Scientist: The target is a response regulator from Sulfurimonas sp.

Target sequence: MDNGKTKNINELIKKAKNISILYAEDEKLLRERTASFFKKIFADVDVAVDGREALDKYMINKYDIVITDIEMPNMDGLELINNIRKLNKEQEIIINSAYTETEFRSEANKYNVTKYIRKPIEINEIIKILGEYIDKINLLSKKDNGR

Starting minibinder: NVDDLSDDDRSLKIDVLQFLIASLEVEIRRSIAAIERNAGKAPPSREELEYLRYLMERLEAFKRELARLQ

The two are predicted to dock like this:
Amino acid sequence: MDNGKTKNINELIKKAKNISILYAEDEKLLRERTASFFKKIFADVDVAVDGREALDKYMINKYDIVITDIEMPNMDGLELINNIRKLNKEQEIIINSAYTETEFRSEANKYNVTKYIRKPIEINEIIKILGEYIDKINLLSKKDNGR
Amino acid sequence: NVDDLSDDDRSLKIDVLQFLIASLEVEIRRSIAAIERNAGKAPPSREELEYLRYLMERLEAFKRELARLQ
């Protein structure tokens, strides 16, 4: 029944075939390795080196999910989220955070984020969280098309 | 076990490991930087040192696994 981590990722890939993401990360190697991984999962992956570039891309493109780190130059992840919420109160936003559980809840409530991925990153948690939001997005798209 | 993976699964596993390793390296660097910022004020707490040790042990384990797949 449980087939392990790679098979769970394969289920995620099947679900994500029409999902686009915007991924903001300032650390070059991490950004590149994460983008390579995400491009094996998602149909469209745009990356940004900071919150400013991410916001510029967000204003001219549509994304199903925005994934951002907090600590970034020029415009940090919290400022990015605040600006996105001025434009779209319902955007699916996932924040990657080192905060403790209590700090996590305080920031989530403050910025109305969809979900957190806590550091250190656990691959099974990523699969679960992304899978849940992709299921939500695909269900909404299916309702729109099937009526 | 990774020894039973197909070539396609192996490539995906390598990407996952590289992603996790890069994430841990950034987190370790940030943890060390936070400790260094406070060095003149107080020694790092037991919890900070245990967290850093945990991150480093996980990093080494993922690097070992990556080396086995390459």

All structures and outcomes here are computed, not measured.

The first mutant of the binder has serine in place of Leu5, serine in place of Phe19 and aspartate in place of Glu27. Leu5 has no steady contact, Phe19 rests on target Leu30, Thr34, Phe37, Ile121 and Ile126, and Glu27 meets target Lys119. What is predicted for complex formation?

Colleague: It is disfavoured, so the starting design remains the incumbent. Ser19 hydrogen-bonds to target Thr34 but probably leaves the hydrophobic patch uncovered. Asp27 hardly reaches Lys119.

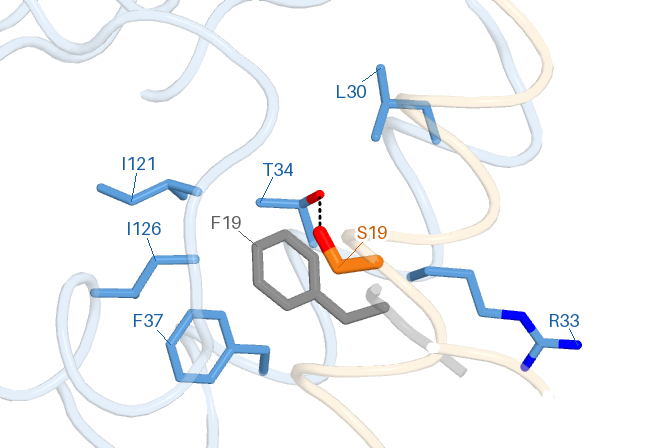
Serine in place of Phe19 near target Thr34, Phe37 and Ile121, with the old side chain gray, the new orange and target residues blue. In every panel, a dashed line is a polar contact in that particular model; the description keeps to bonds found in a majority of the models.

Scientist: Next come threonine in place of Val16, aspartate in place of Leu17 and lysine in place of Arg58. Val16 touches target Phe37 and Ile123, Leu17 has no steady partner, and Arg58 pairs with target Glu122. Does the modelled complex tighten or loosen?

Colleague: It tightens, and all three carry forward. Thr16, shaped like valine, keeps the same partners. Lys58 retains the salt bridge and adds target Pro120, while Asp17 makes no steady contact. These modest differences don't clearly explain the gain.

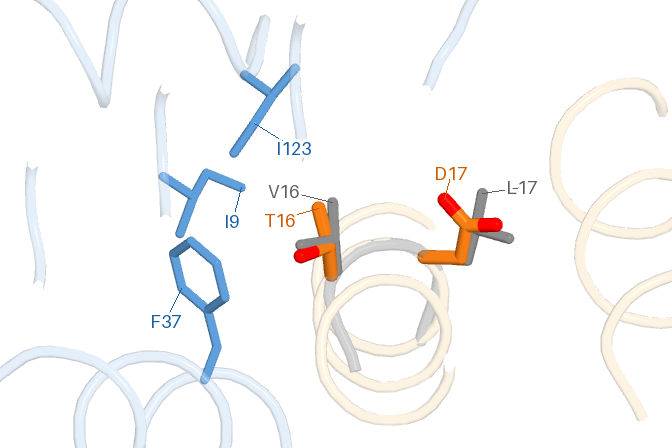
Threonine in place of Val16 and aspartate in place of Leu17, with target Ile9, Phe37 and Ile123.

Scientist: Now serine in place of Asn1, methionine in place of Phe19, lysine in place of Arg30 and serine in place of Tyr54. Asn1 is free and Phe19 covers the hydrophobic patch. Arg30 bridges to target Asp26 and Asp69 near like-charged Lys119, and Tyr54 touches target Pro120. Is this beneficial?

Colleague: Yes, by prediction, and it becomes the incumbent. Met19 keeps the patch covered and adds target Arg33, while Lys30 and Ser54 have no steady contacts. A flexible hydrophobic chain may fit better, or charge repulsion may ease, but neither is tested alone.

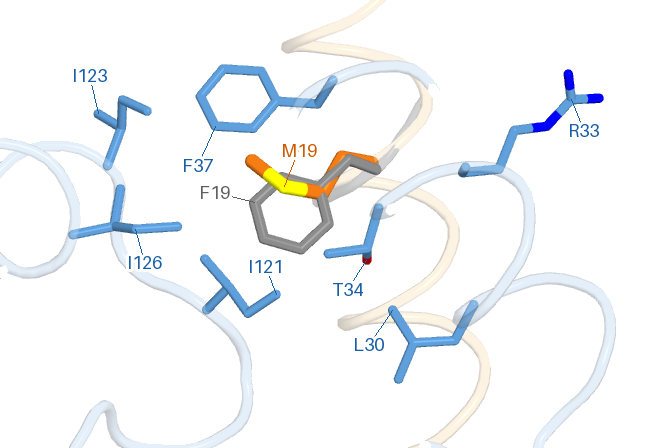
Methionine in place of Phe19, with target Arg33, Thr34, Phe37, Ile121 and Ile126.

Scientist: Take valine in place of Asp17, lysine in place of Met19 and leucine in place of Ala22. Asp17 grazes target Met1, Met19 fills the patch, and Ala22 nestles against target Leu29, Leu30 and Arg33. What is the forecast?

Colleague: Complex formation is strongly disfavoured, with no reliable pose. Burying lysine's charge is probably costly, and leucine may be too large for alanine's space.

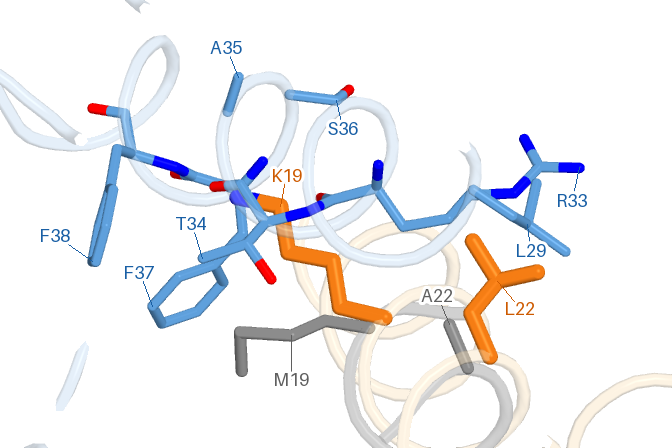
Lysine in place of Met19 and leucine in place of Ala22, laid onto the earlier pose near target Leu29, Arg33 and Phe37.

Scientist: Consider leucine in place of Ser1, threonine in place of Asp9, leucine in place of Glu25 and valine in place of Phe62. Asp9 touches target Thr6 and hydrogen-bonds to Asn10. Ser1 and Glu25 only brush the target, and Phe62 has no steady contact. Tighter or looser?

Colleague: Much looser in the model. Thr9 keeps its partners and the others have none, so their contacts explain little. Binder Lys13 and Asp15 lose hydrogen bonds to the target, perhaps because Phe62 was supporting the binder's fold.

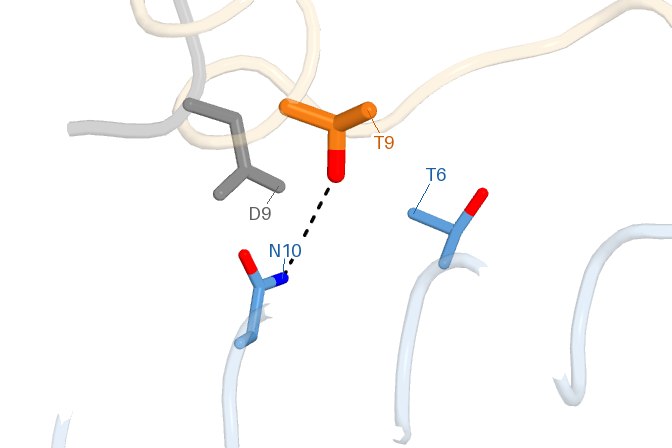
Threonine in place of Asp9, with target Thr6 and Asn10.

Scientist: What about lysine in place of Met19, threonine in place of Tyr51 and leucine in place of Phe62? Of these, only Met19 engages the target substantially; Tyr51 skims its Pro120. Any benefit?

Colleague: No, it is predicted to be very detrimental, and no dependable pose emerges. Both Lys19 mutants behave this way, suggesting the patch rejects charge, although shrinking Phe62 could also contribute.

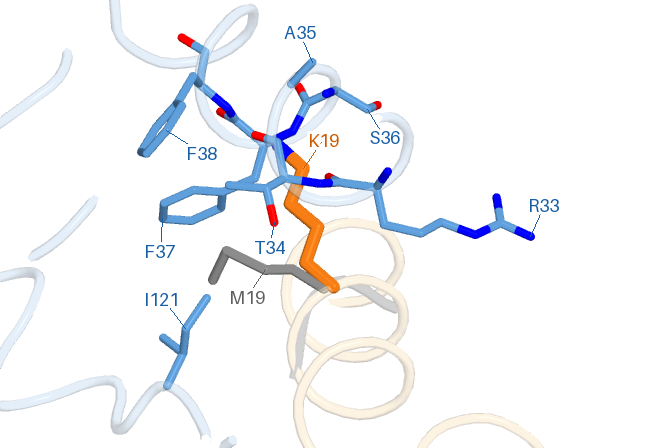
Lysine in place of Met19, laid onto the earlier pose near target Thr34, Phe37 and Ile121.

Scientist: Then alanine in place of Lys13, methionine in place of Glu27 and methionine in place of Ile35. Lys13 hydrogen-bonds to target Met1 and Asn3, Glu27 lies on target Lys119 and Pro120, and Ile35 is unengaged. What is predicted?

Colleague: Complex formation is favoured, and this is the new incumbent. Met27 extends its packing to target Ala98, and binder Lys30 gains a salt bridge with target Glu71. Ala13 gives up the hydrogen bonds, and Met35 stays unengaged. Nonpolar packing at position 27 plausibly helps, though the credit can't be separated.

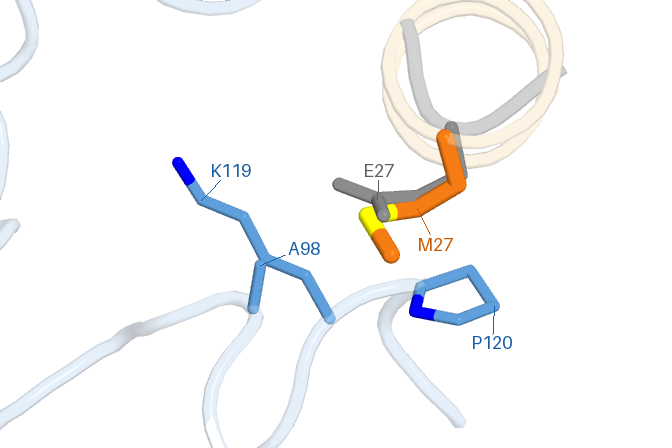
Methionine in place of Glu27, with target Ala98, Lys119 and Pro120.

Scientist: Next are proline in place of Val2, alanine in place of Leu24 and tryptophan in place of Ser54. Only Leu24 has a steady partner, target Pro120. Does the modelled complex tighten?

Colleague: It loosens. Trp54 reaches Pro120, but Ala24 scarcely does, and binder Met19 and Ser23 lose target Ile121. Leucine's bulk may help seat the helix against this loop.

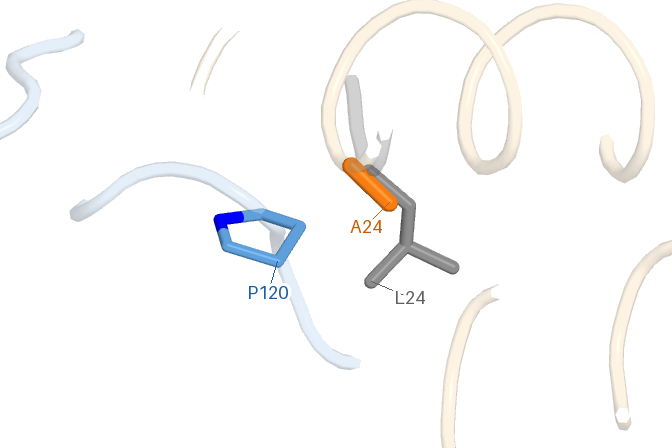
Alanine in place of Leu24, with target Pro120.

Scientist: Try tyrosine in place of Ser1, proline in place of Asp9, histidine in place of Arg29 and glutamate in place of Lys58. Asp9 holds target Thr6 and Asn10, Arg29 pairs with target Glu27, and Ser1 and Lys58 skim target Asn3 and Glu122 respectively. Is that helpful?

Colleague: No, it is predicted to be highly detrimental. The Asn10 hydrogen bond and Glu27 salt bridge disappear, and binder Ser23 again releases target Ile121. Proline may also distort the first helix.

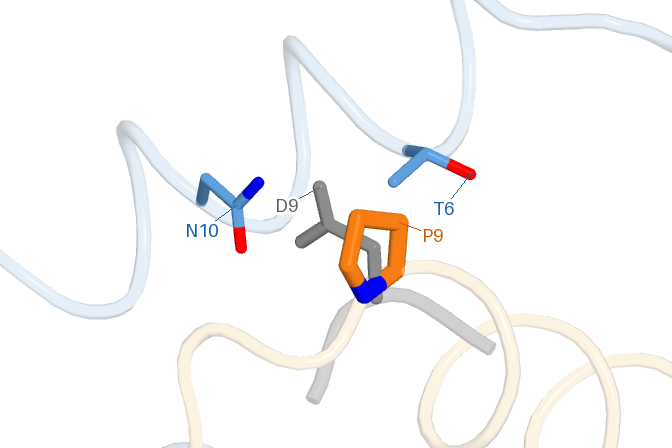
Proline in place of Asp9, with target Thr6 and Asn10.

Scientist: Now alanine in place of Asp8, arginine in place of Gln18 and arginine in place of Glu65. Asp8 is free, Gln18 leans on target Arg33, and Glu65 hydrogen-bonds to the backbone of target Met1. What is expected?

Colleague: Complex formation is disfavoured. Arg18 still meets Arg33, while Arg65 loses Met1 and sits near target Lys5. Both put positive charge beside positive charge, a likely penalty.

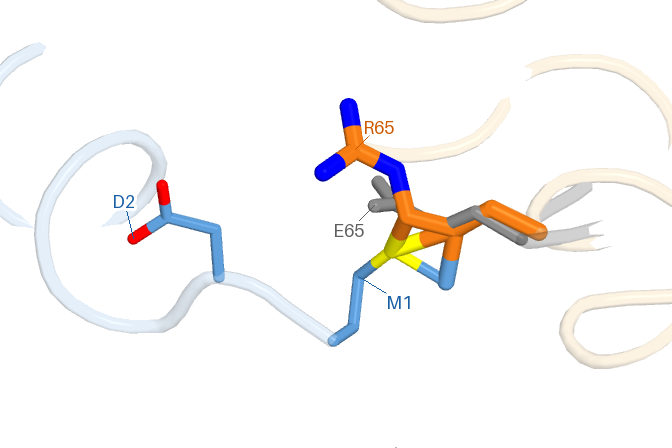
Arginine in place of Glu65, with target Met1 and Asp2.

Scientist: Another mutant has tyrosine in place of Ser1, leucine in place of Asp15, isoleucine in place of Leu20 and tyrosine in place of Glu65. Ser1 grazes target Asn3, Asp15 bonds to target Ser36 and Lys40, Leu20 contacts target Ile121 and Ile123, and Glu65 holds target Met1. Tighter or looser?

Colleague: The computed complex is far looser. Leu15 keeps its neighbours but cannot form the hydrogen bond or salt bridge. Ile20 shifts to target Pro120, and neither tyrosine engages. Lost polar bonds and altered packing probably both matter.

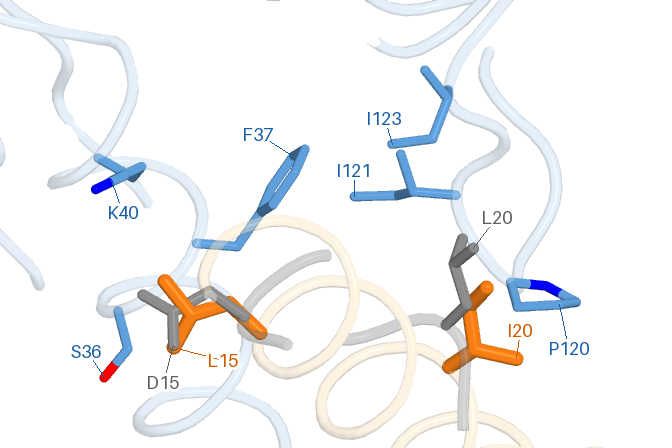
Leucine in place of Asp15 and isoleucine in place of Leu20, with target Ser36, Lys40, Pro120 and Ile121.

Scientist: Suppose we have leucine in place of Ala22, aspartate in place of Glu25, isoleucine in place of Arg29 and arginine in place of Glu65. Ala22 and, marginally, Glu25 meet target Leu29, while Arg29 and Glu65 hold target Glu27 and Met1 respectively. Is this advantageous?

Colleague: No, the prediction is severely detrimental, with no trustworthy pose. Crowding at position 22 is again plausible, compounded by removing the charges that suited positions 29 and 65.

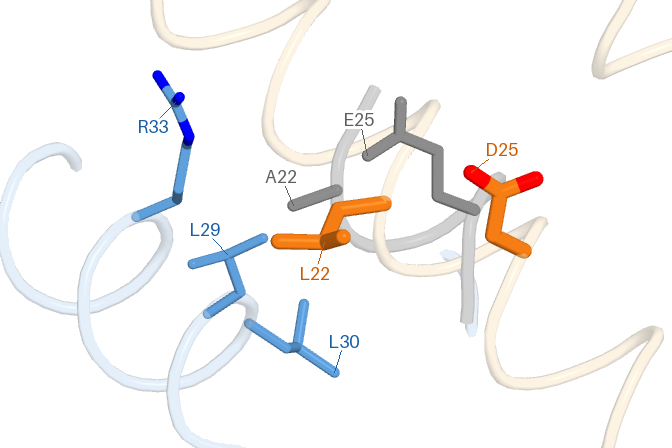
Leucine in place of Ala22 and aspartate in place of Glu25, with target Leu29, Leu30 and Arg33.

Scientist: Take valine in place of Ala22, alanine in place of Leu24, leucine in place of Val26 and tryptophan in place of Met27. Ala22 and Val26 lie against target Leu30, and Leu24 and Met27 against target Pro120. What is predicted?

Colleague: Complex formation is heavily disfavoured, and the pose is uncertain. Larger side chains at 22, 26 and 27 may overfill a snug region while Ala24 removes useful packing.

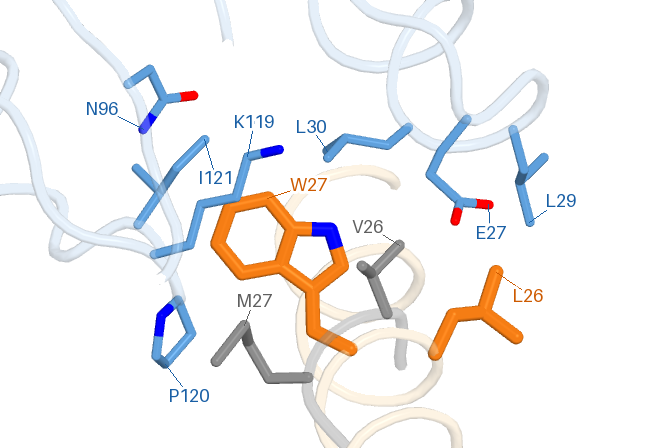
Tryptophan in place of Met27 and leucine in place of Val26, laid onto the earlier pose near target Leu30, Lys119 and Pro120.

Scientist: Next, glutamate in place of Asp15, tyrosine in place of Asp17, leucine in place of Ser23 and glutamine in place of Arg29. Asp15 and Arg29 bridge to target Lys40 and Glu27 respectively, Asp17 brushes target Met1, and Ser23 hydrogen-bonds to the backbone of target Ile121. Which way does the model move?

Colleague: It loosens greatly, leaving no convincing pose. Leucine lacks serine's hydroxyl and may not fit there, and neutral glutamine cannot form a salt bridge.

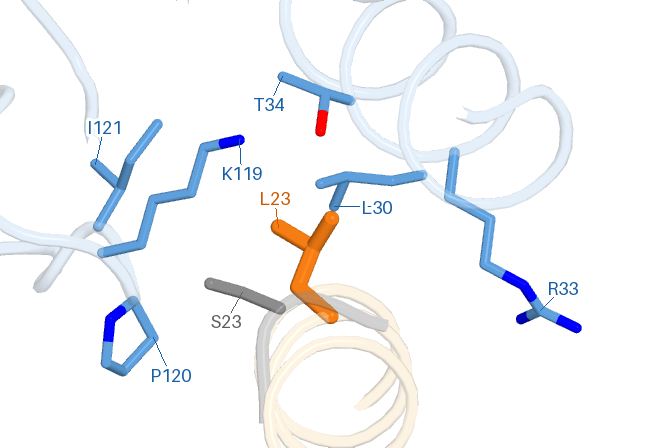
Leucine in place of Ser23, with target Leu30, Pro120 and Ile121.

Scientist: Consider tyrosine in place of Thr16, glutamate in place of Gln18 and tyrosine in place of Leu55. Thr16 touches target Met1, Ile9, Phe37 and Ile123, Gln18 target Arg33, and Leu55 target Pro120. Is there a benefit?

Colleague: No, it is predicted to be about inconsequential, so the incumbent stays. Tyr16 hydrogen-bonds to target Ile123's backbone, Glu18 pairs with Arg33, and Tyr55 bonds to target Arg118. But binder Met19 and Leu20 lose target Ile121, which may cancel those gains.

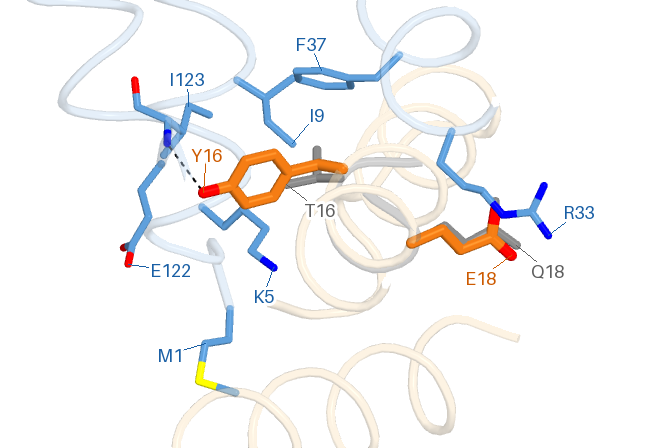
Tyrosine in place of Thr16 and glutamate in place of Gln18, with target Arg33, Phe37 and Ile123.

Scientist: Now alanine in place of Ser11, leucine in place of Thr16 and phenylalanine in place of Leu20. Ser11 hydrogen-bonds to target Lys40, Thr16 and Leu20 share target Ile123, and Leu20 also meets Ile121. What is the prediction?

Colleague: Complex formation is disfavoured. Ala11 loses the hydrogen bond, Leu16 keeps most of its partners, and Phe20 moves to target Pro120, as isoleucine did. Leucine's shape seems to suit position 20.

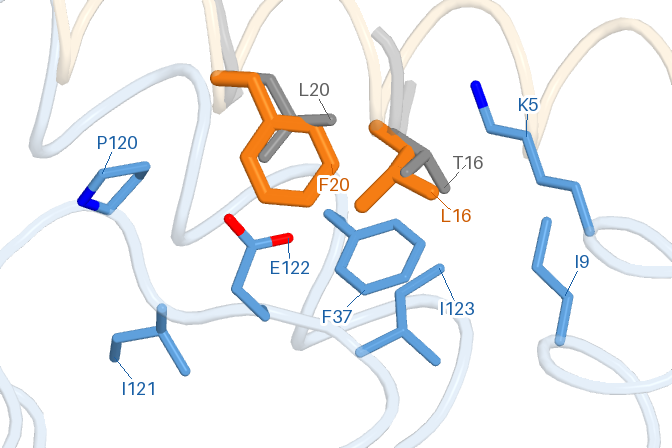
Leucine in place of Thr16 and phenylalanine in place of Leu20, with target Phe37, Pro120, Ile121 and Ile123.

Scientist: Which design is best overall?

Colleague: The seventh mutant, which also inherits the second and third mutants' substitutions. It is predicted to be far better than the start, with a confidently modelled interface.

Final sequence: SVDDLSDDDRSLAIDTDQMLIASLEVMIRKSIAAMERNAGKAPPSREELEYLRSLMEKLEAFKRELARLQ

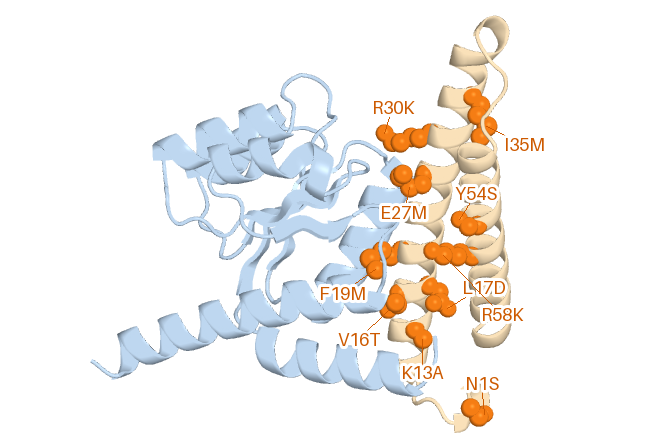
The final complex, with the target pale blue, the binder pale orange and side chains differing from the start as orange spheres.

Scientist: What does this target want from a binder?

Colleague: The predictions favour a closely fitted first helix. Its nonpolar contacts are Met19 over target Phe37 and Ile121, Leu20 against target Ile121 and Ile123, and Leu24 and Met27 on target Pro120. Position 22 favours tiny alanine, and 23 a serine that bonds to the target's backbone. Position 16 accommodates threonine and seems more tolerant.

Around these, the predictions favour complementary polar groups: binder Ser11 and Asp15 for target Lys40, Arg29 for target Glu27, and Glu65 for target Met1. They argue against serine or lysine at 19, bulk at 22 or 23, positive charge at 18 or 65, and shrinking Leu24 or Phe62. Because substitutions always come in groups, each preference remains an inference.